# Minibinder design against hemoglobin

A helical phenylalanine of the target, hemoglobin, lies at the heart of this binding site, where two helices of a 90-residue minibinder converge on it. All structures here are computed, and the binding outcomes are likewise estimates from modelled interfaces, with nothing measured.

Target sequence: MSESVYAAIGGQETIEAVVTDFYQMVCYDHQLNQYFDETDMDSLRDHQIEFLSMVTGGPVDYSGAEMREAHAEFDIIQAEFTLITEYLQRALAQNGVSETNVDKILSTVATFEAAILDQ

Starting binder: PPPRTPEETRELIREILRDGPTDDSYHRAMMVLMRAARNSPDSADILGAIAQLMMAPPGEREELERRVREVLRGYPDLLELFDIIMAAAQ

A model of the two together, with the target as the first chain:
Amino acid sequence: MSESVYAAIGGQETIEAVVTDFYQMVCYDHQLNQYFDETDMDSLRDHQIEFLSMVTGGPVDYSGAEMREAHAEFDIIQAEFTLITEYLQRALAQNGVSETNVDKILSTVATFEAAILDQ
Amino acid sequence: PPPRTPEETRELIREILRDGPTDDSYHRAMMVLMRAARNSPDSADILGAIAQLMMAPPGEREELERRVREVLRGYPDLLELFDIIMAAAQ
């Protein structure tokens, strides 16, 4: 309990690796890759790094407007929520995130997704 | 199942924290608060502030707690839930 979840999982380096691995999985998935044909993947990657950094308690100043902007691209994938969650879980685990912290991160992300979609 | 009433939500948080805060019970109580807040007009700002506090180490929570209280200023029922959690976590 002496550090944030962000620091405990390895900070920005881990978050960047997780996001990279996540989108590699998404882009090769036949059900999901169609949603990214016209997407600026560098911008999407940067937004998701900021989002996960915020969710884990990282040193980011993240507003509700920036959060909604980052999730606009995530909303494209909402119809495949189960697959997205499985890929995020796998990306976290393969980058050394503990099962306890994976559960914390996934439950928090799910609550944000539900809230953003209702607006 | 039907949605919880405000009183049922308060009692759930008290029950989760009954035996003192652990990392797990603190997280679970904060998730109850986040789920209660998700339909609010300012939900993105509220959830962001709560997530930052929830994921922070205990020694860094004072400023983050102040931020949560600021975003909850217009939501007295949510602020009450937050106060219950923070009183138990001291």
């Amino acid at each position: 309990m002496s550090e944030s979840v962000y620091a405990a999982i390895g900070g920005q380096e881990t978050i960047e690796a997780v996001v990279t691995d996540f989108y590699q999985m998404v882009c090769y998935d036949h059900q999901l890759n169609q949603y990214f044909d016209e997407t600026d993947m560098d911008s999407l990657r940067d937004h998701q790094i900021e989002f996960l950094s915020m969710v884990t308690g990282g040193p980011v100043d993240y507003s509700g407007a920036e959060m909604r902007e980052a999730h606009a691209e995530f909303d494209i994938i909402q119809a495949e929520f189960t697959l997205i969650t499985e890929y995020l879980q796998r990306a976290l685990a393969q980058n050394g995130v503990s099962e306890t912290n994976v559960d914390k991160i996934l439950s928090t992300v799910a609550t944000f997704e539900a809230a953003i979609l209702d607006q | 199942p039907p949605p919880r009433t405000p009183e049922e939500t308060r009692e759930l948080i008290r029950e989760i924290l009954r035996d003192g805060p652990t990392d797990d019970s603190y997280h679970r109580a904060m998730m109850v608060l986040m789920r209660a807040a998700r339909n609010s007009p300012d939900s993105a700002d509220i959830l962001g502030a709560i997530a930052q506090l929830m994921m922070a180490p205990p020694g860094e929570r004072e400023e983050l707690e102040r931020r949560v209280r600021e975003v909850l200023r217009g939501y007295p029922d949510l602020l009450e839930l937050f106060d219950i959690i923070m009183a138990a976590a001291q």

That residue is the target's Phe112, initially contacted by binder Met34, Leu47 and Ala51. Binder helix 2 follows the target from Lys104 to Ala115, while helix 3 and the following loop stretch from the target's Gly64 to its N-terminus. Each candidate is made from, and compared with, the best design so far, called the incumbent.

## 1. L47I

Binder Leu47, in helix 3, packs against the target's Thr111 and Phe112. With isoleucine, predicted affinity is far lower, and the starting design stays. No reliable bound arrangement emerges. Isoleucine matches leucine in size but branches at the beta carbon, which may crowd the helix and alter the fit against the target.

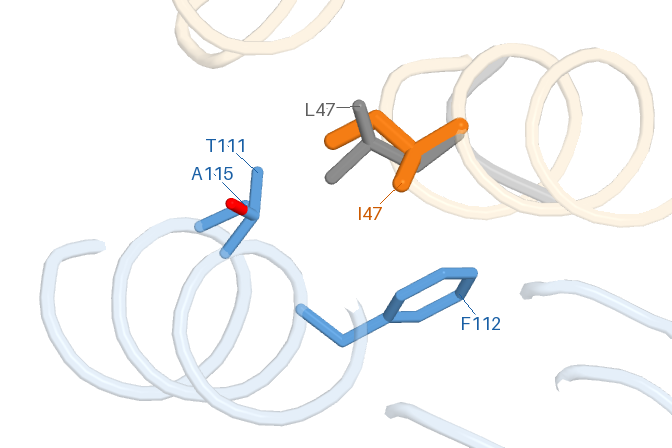
L47I beside target Thr111, Phe112 and Ala115, with the old side chain gray, the new one orange and target residues blue. These views use one predicted model apiece and draw its polar contacts as dashes; a bond that most other predictions lack is treated as absent in the text.

## 2. R35L+A51L

Binder Arg35, in helix 2, grazes the target's Thr111, and Ala51, in helix 3, rests on its Phe112. The pair is predicted to be severely damaging and is dropped. The binder cannot be placed with confidence. Leucine may be too bulky for the space alanine occupies, but neither mutation is tested alone.

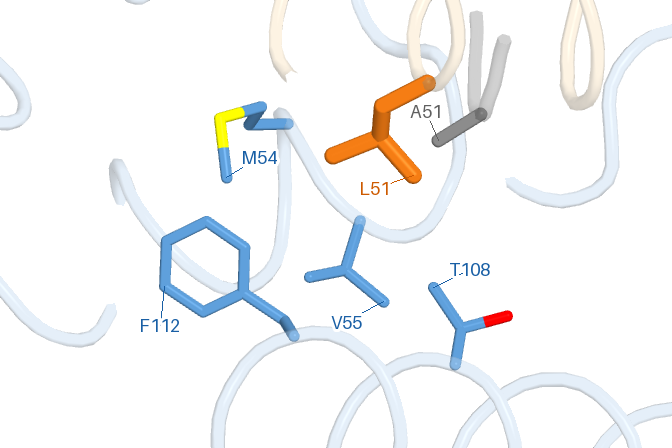
A51L with target Met54, Val55, Thr108 and Phe112.

## 3. R38Q

Binder Arg38, in helix 2, lies against the target's Ala115. Predicted affinity is higher with glutamine, and this candidate becomes the incumbent. Gln38 only brushes target Thr111, Ala114 and Ala115, so added contact does not explain the gain. A shorter, neutral side chain may be easier to accommodate beside these uncharged residues.

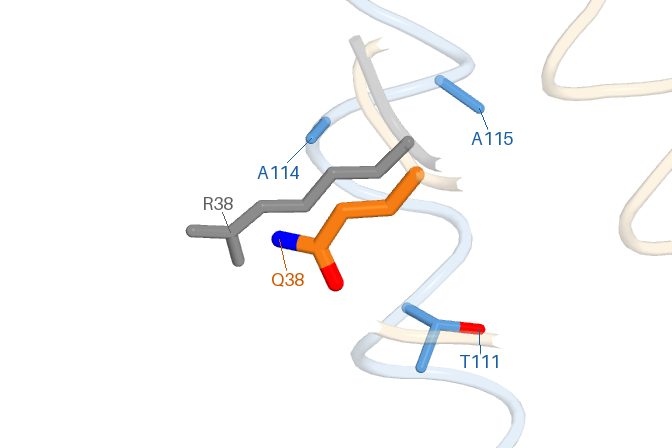
R38Q with target Thr111, Ala114 and Ala115.

## 4. P57E

Pro57, in the loop after binder helix 3, sits on the target's Ser2, Glu3 and Ser4. Glutamate is predicted to be highly damaging, so the incumbent stands. The complex has no trustworthy model. A longer, polar side chain may fit poorly where the compact proline ring meets the target's N-terminus.

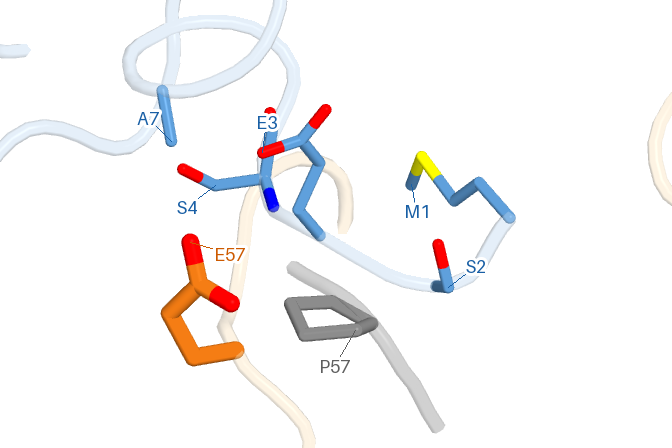
P57E laid onto the earlier design's pose, near target Met1, Ser2, Glu3 and Ser4.

## 5. P57N

Asparagine now replaces the same binder proline on target Ser2, Glu3 and Ser4. Predicted affinity is much lower, and proline stays. Again the binder's placement is uncertain. Asparagine is neutral, so repulsion from the target's Glu3 cannot account for both results; polar bulk is a more plausible shared cause.

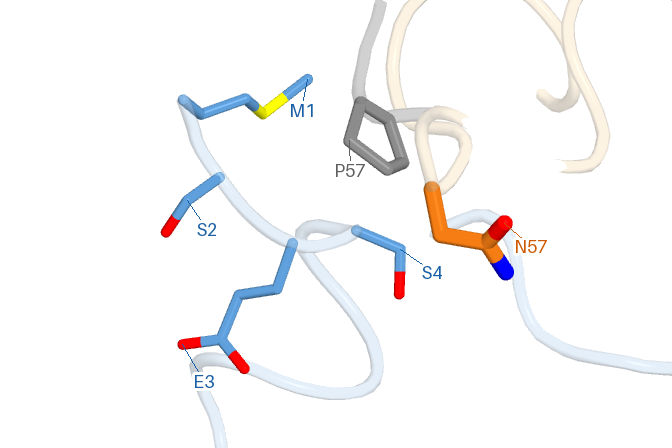
P57N laid onto the earlier design's pose, near target Met1, Ser2, Glu3 and Ser4.

## 6. M55P

Binder Met55, in helix 3, packs against target Val5, Thr56, Lys104 and Thr108, and shares a backbone hydrogen bond with Val5. The mutation is predicted to be very damaging and is discarded. No convincing complex forms in the model. Proline lacks both methionine's reach and a backbone NH, so it probably sacrifices packing while distorting the helix.

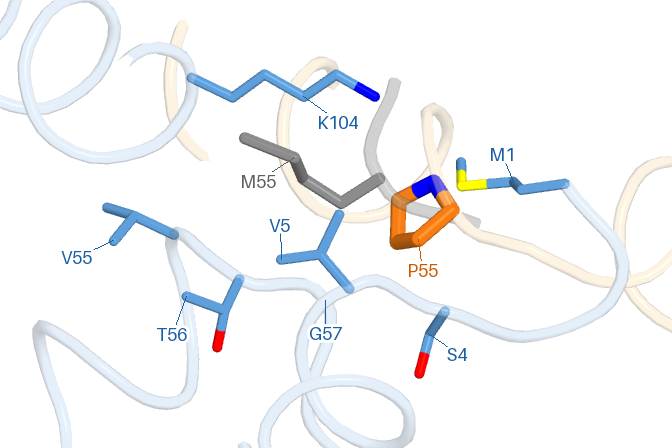
M55P laid onto the earlier design's pose, near target Val5, Val55, Thr56 and Lys104.

## 7. H27F+A44W

Binder His27, in helix 2, leans on the target's Lys104, while Ala44, in helix 3, touches its Gly64 and Met67. Together the mutations are predicted to be advantageous, and both carry forward.

Phe27 stays on Lys104. Trp44 keeps alanine's partners, adds target Phe51, Arg68, His71, Phe112 and Ile116, and makes a backbone hydrogen bond with Tyr62. The large indole appears to fill a partly hydrophobic pocket that alanine leaves open, although this candidate cannot separate the two mutations' effects.

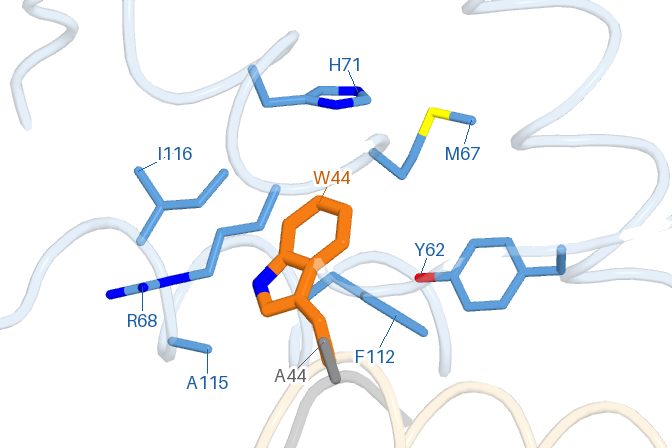
A44W with target Tyr62, Met67, Arg68, His71, Phe112 and Ile116.

## 8. Q52W+P58A

Binder Gln52, in helix 3, packs on target Met54 and Gly57 and hydrogen-bonds to the backbones of Met54 and Gly58. The binder's loop residue Pro58 just reaches target Met1. Predicted affinity is far lower for this pair, which is set aside.

Trp52 extends its packing to target Val60 and Tyr62 and keeps the Gly58 bond, but loses the one to Met54. Ala58 makes no consistent contact. The lost bond or a looser binder loop could be responsible; broader packing alone does not ensure a better design.

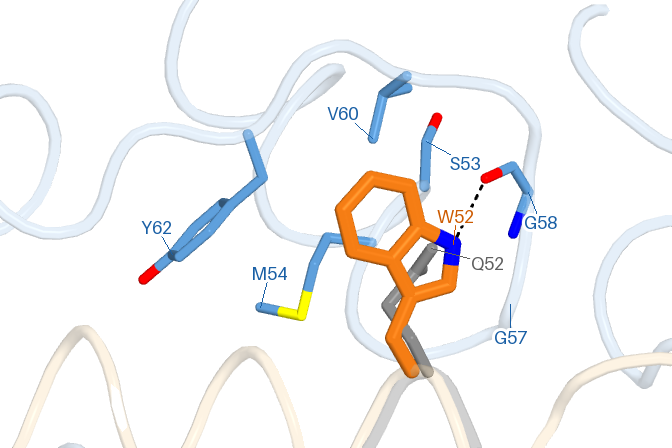
Q52W with target Met54, Gly57, Gly58, Val60 and Tyr62.

## 9. P57A

In the incumbent, binder Pro57 contacts the target's Glu3 and Ser4. Alanine is predicted to be tolerated, with no clear gain, so proline is retained. Ala57 keeps the Glu3 contact, and binder Pro58 settles against target Met1. The ring therefore seems dispensable. Set beside glutamate and asparagine, both tried on an earlier incumbent, this suggests a preference for a small, nonpolar side chain.

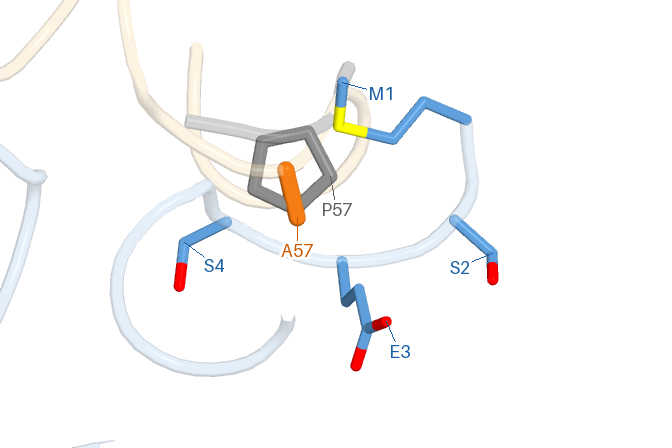
P57A with target Met1, Ser2, Glu3 and Ser4.

## 10. F27Q+L47N

Binder Phe27 rests on the target's Lys104, and Leu47 on its Thr111 and Phe112. With both made polar, predicted affinity is lower, and the incumbent remains.

Gln27 packs on and hydrogen-bonds to Lys104. Asn47 bonds to the Thr111 backbone and still touches Phe112. Elsewhere, binder Trp44 gains target Ala115, while binder Met34 loses target Thr108. The new hydrogen bonds may not repay the cost of stripping water from polar groups, though either mutation could cause the decline.

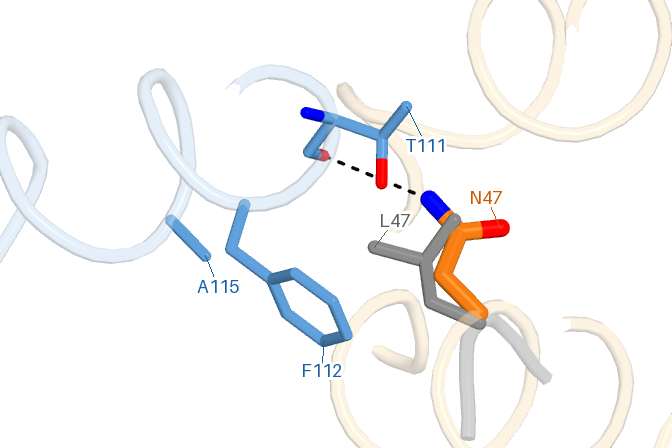
L47N with target Thr111, Phe112 and Ala115.

## 11. F82L

Binder Phe82, in helix 5, has no lasting contact with the target. Leucine is predicted to be advantageous, giving a new incumbent. Leu82 also stays clear of the target, so the contacts offer no explanation. An indirect effect on how the binder's own helices pack is possible.

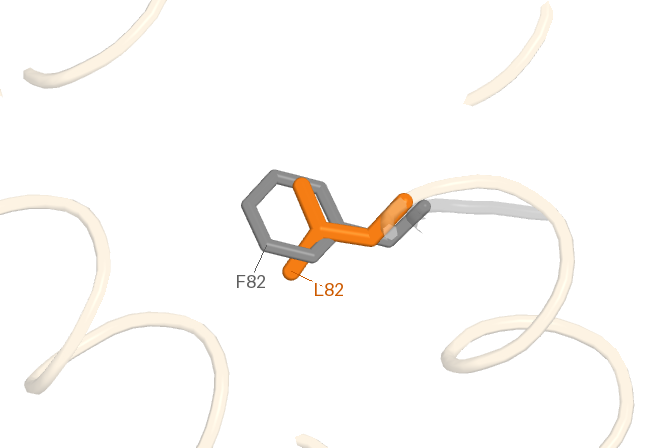
F82L, with no target residue close enough to be drawn.

## 12. M55Y

Binder Met55 nestles among target Val5, Thr56 and Lys104, with its backbone bonded to Val5. Tyrosine is predicted to be damaging and is not adopted.

Tyr55 packs on target Met1, Val5, Val55, Thr56 and Gly57, and hydrogen-bonds to Thr108 and the Lys104 backbone. Binder Phe27 also picks up target Met1. However, the Val5 backbone bond disappears, binder Met54 leaves target Thr108, and binder Pro57 leaves target Glu3 and Ser4. The rigid ring seems to displace its neighbors where flexible methionine fits among them.

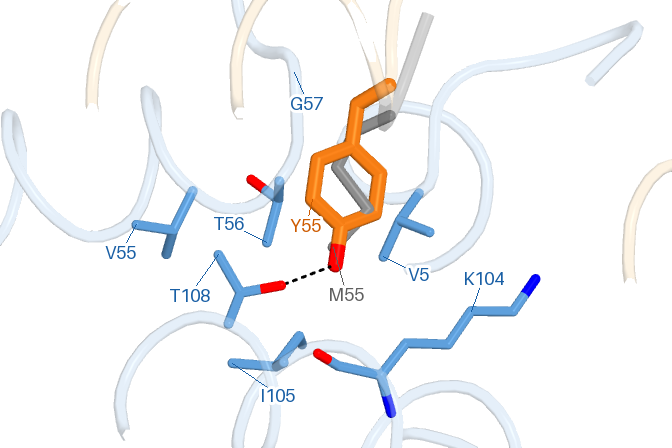
M55Y with target Val5, Val55, Thr56, Gly57, Lys104 and Thr108.

## 13. L47M+M54I

In binder helix 3, Leu47 covers the target's Thr111 and Phe112, and Met54 meets its Thr108. The candidate's predicted affinity is lower, so neither mutation is kept. Met47 preserves leucine's contacts, and binder Gln38 gains a hydrogen bond to the Thr111 backbone, but Ile54 has no steady hold on the target. Isoleucine's shorter reach is a plausible cause, although Met47 may also contribute.

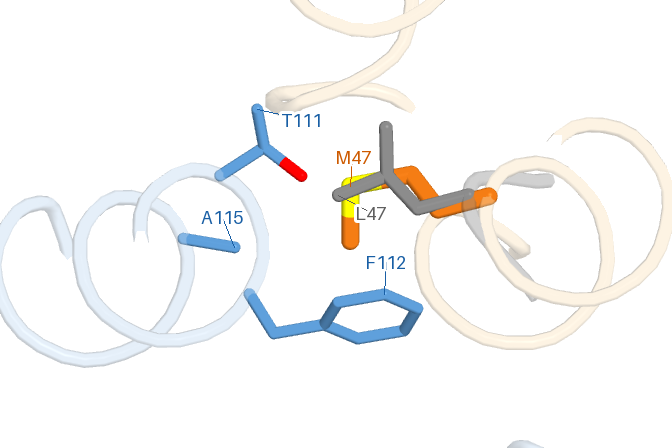
L47M with target Thr111, Phe112 and Ala115.

## 14. G48S

Binder Gly48, in helix 3, lightly touches target Met54, Tyr62 and Phe112. Predicted affinity is essentially unchanged with serine, and glycine stays. Ser48 packs against the target's Met54, while binder Trp44 loses its backbone hydrogen bond with Tyr62. The gain and loss may roughly cancel.

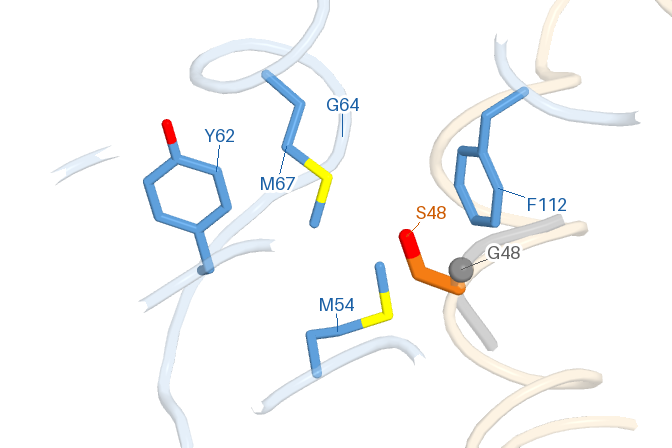
G48S with target Met54, Tyr62, Gly64, Met67 and Phe112.

## 15. L47V

Valine replaces binder Leu47 against the target's Thr111 and Phe112. This mutation is predicted to be strongly damaging, leaving the incumbent in place. Val47 retains only Phe112, and binder Trp44 loses target Phe51.

Both beta-branched replacements bring large predicted losses, whereas the candidates containing asparagine or methionine decline less, despite their additional mutations. Side-chain shape near the backbone therefore seems to matter here, beyond hydrophobicity alone.

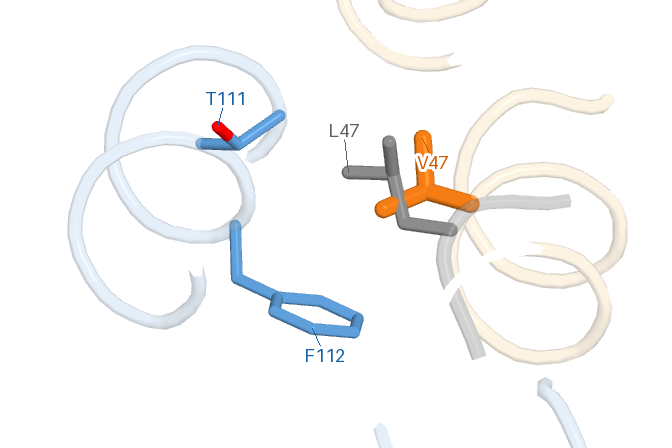
L47V with target Thr111 and Phe112.

## 16. W44D

Binder Trp44 contacts target Phe51, Gly64, Met67, Arg68, His71, Phe112, Ala115 and Ile116, with a backbone hydrogen bond to Tyr62. Aspartate gives lower predicted affinity, so tryptophan remains. Asp44 touches only Met67 and forms no salt bridge with Arg68. This single mutation supports the idea that the pocket rewards a large, nonpolar surface.

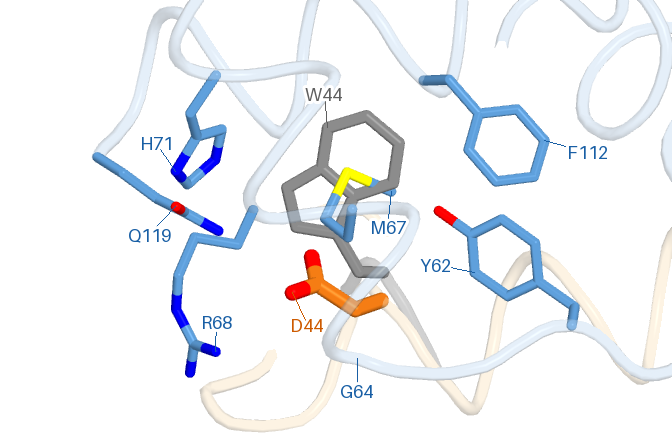
W44D with target Tyr62, Met67, Arg68, His71 and Phe112.

## 17. F27M

Binder Phe27 lies along the target's Lys104. Methionine is predicted to be tolerated but offers no clear advantage, and the incumbent is kept. Met27 packs on the same lysine, suggesting that nonpolar contact with its hydrocarbon stem is sufficient without an aromatic ring.

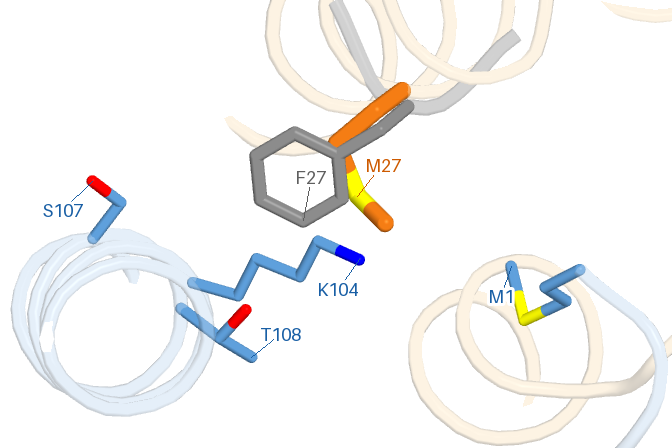
F27M with target Met1, Lys104, Ser107 and Thr108.

## What the target wants from a binder

The best design is candidate 11, which carries H27F+R38Q+A44W+F82L. Its predicted affinity is far higher than the starting binder's, and its interface is modelled with confidence.

Final binder: PPPRTPEETRELIREILRDGPTDDSYFRAMMVLMRAAQNSPDSWDILGAIAQLMMAPPGEREELERRVREVLRGYPDLLELLDIIMAAAQ

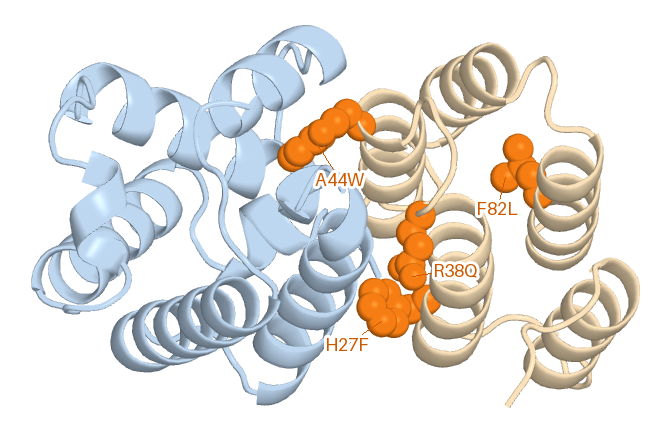
The final complex, with the target pale blue, the binder pale orange and side chains that differ from the start as orange spheres.

The predictions favor a largely nonpolar interface centered on binder helix 3. Position 44 suits tryptophan, which fills the pocket around target Met67, His71, Phe112 and Ile116. Position 47 favors leucine against target Thr111 and Phe112. Position 55 favors flexible methionine by target Val5, Thr56 and Lys104, with its backbone bond to Val5 intact. At 57, compact proline or alanine suits the target's N-terminus, and 48 accepts glycine or serine.

On binder helix 2, phenylalanine or methionine at 27 serves against target Lys104, and glutamine is preferred to arginine at 38. Binder Met31 and Met34 pack along target Ser107, Thr108 and Thr111, while Asp23 and Asp45 hydrogen-bond to the backbones of target Met1 and Gly64, respectively; none of these binder residues is varied. Away from the interface, leucine is favored at binder position 82 for unclear reasons.

The predictions argue against beta-branching at binder position 47, aspartate at 44, proline or tyrosine at 55, and glutamate or asparagine at 57. Keeping binder Ala51, Gln52 and Met54 is also prudent, though that evidence comes only from paired mutations. Extra packing or hydrogen bonds are not predicted to help reliably when existing contacts are lost in exchange.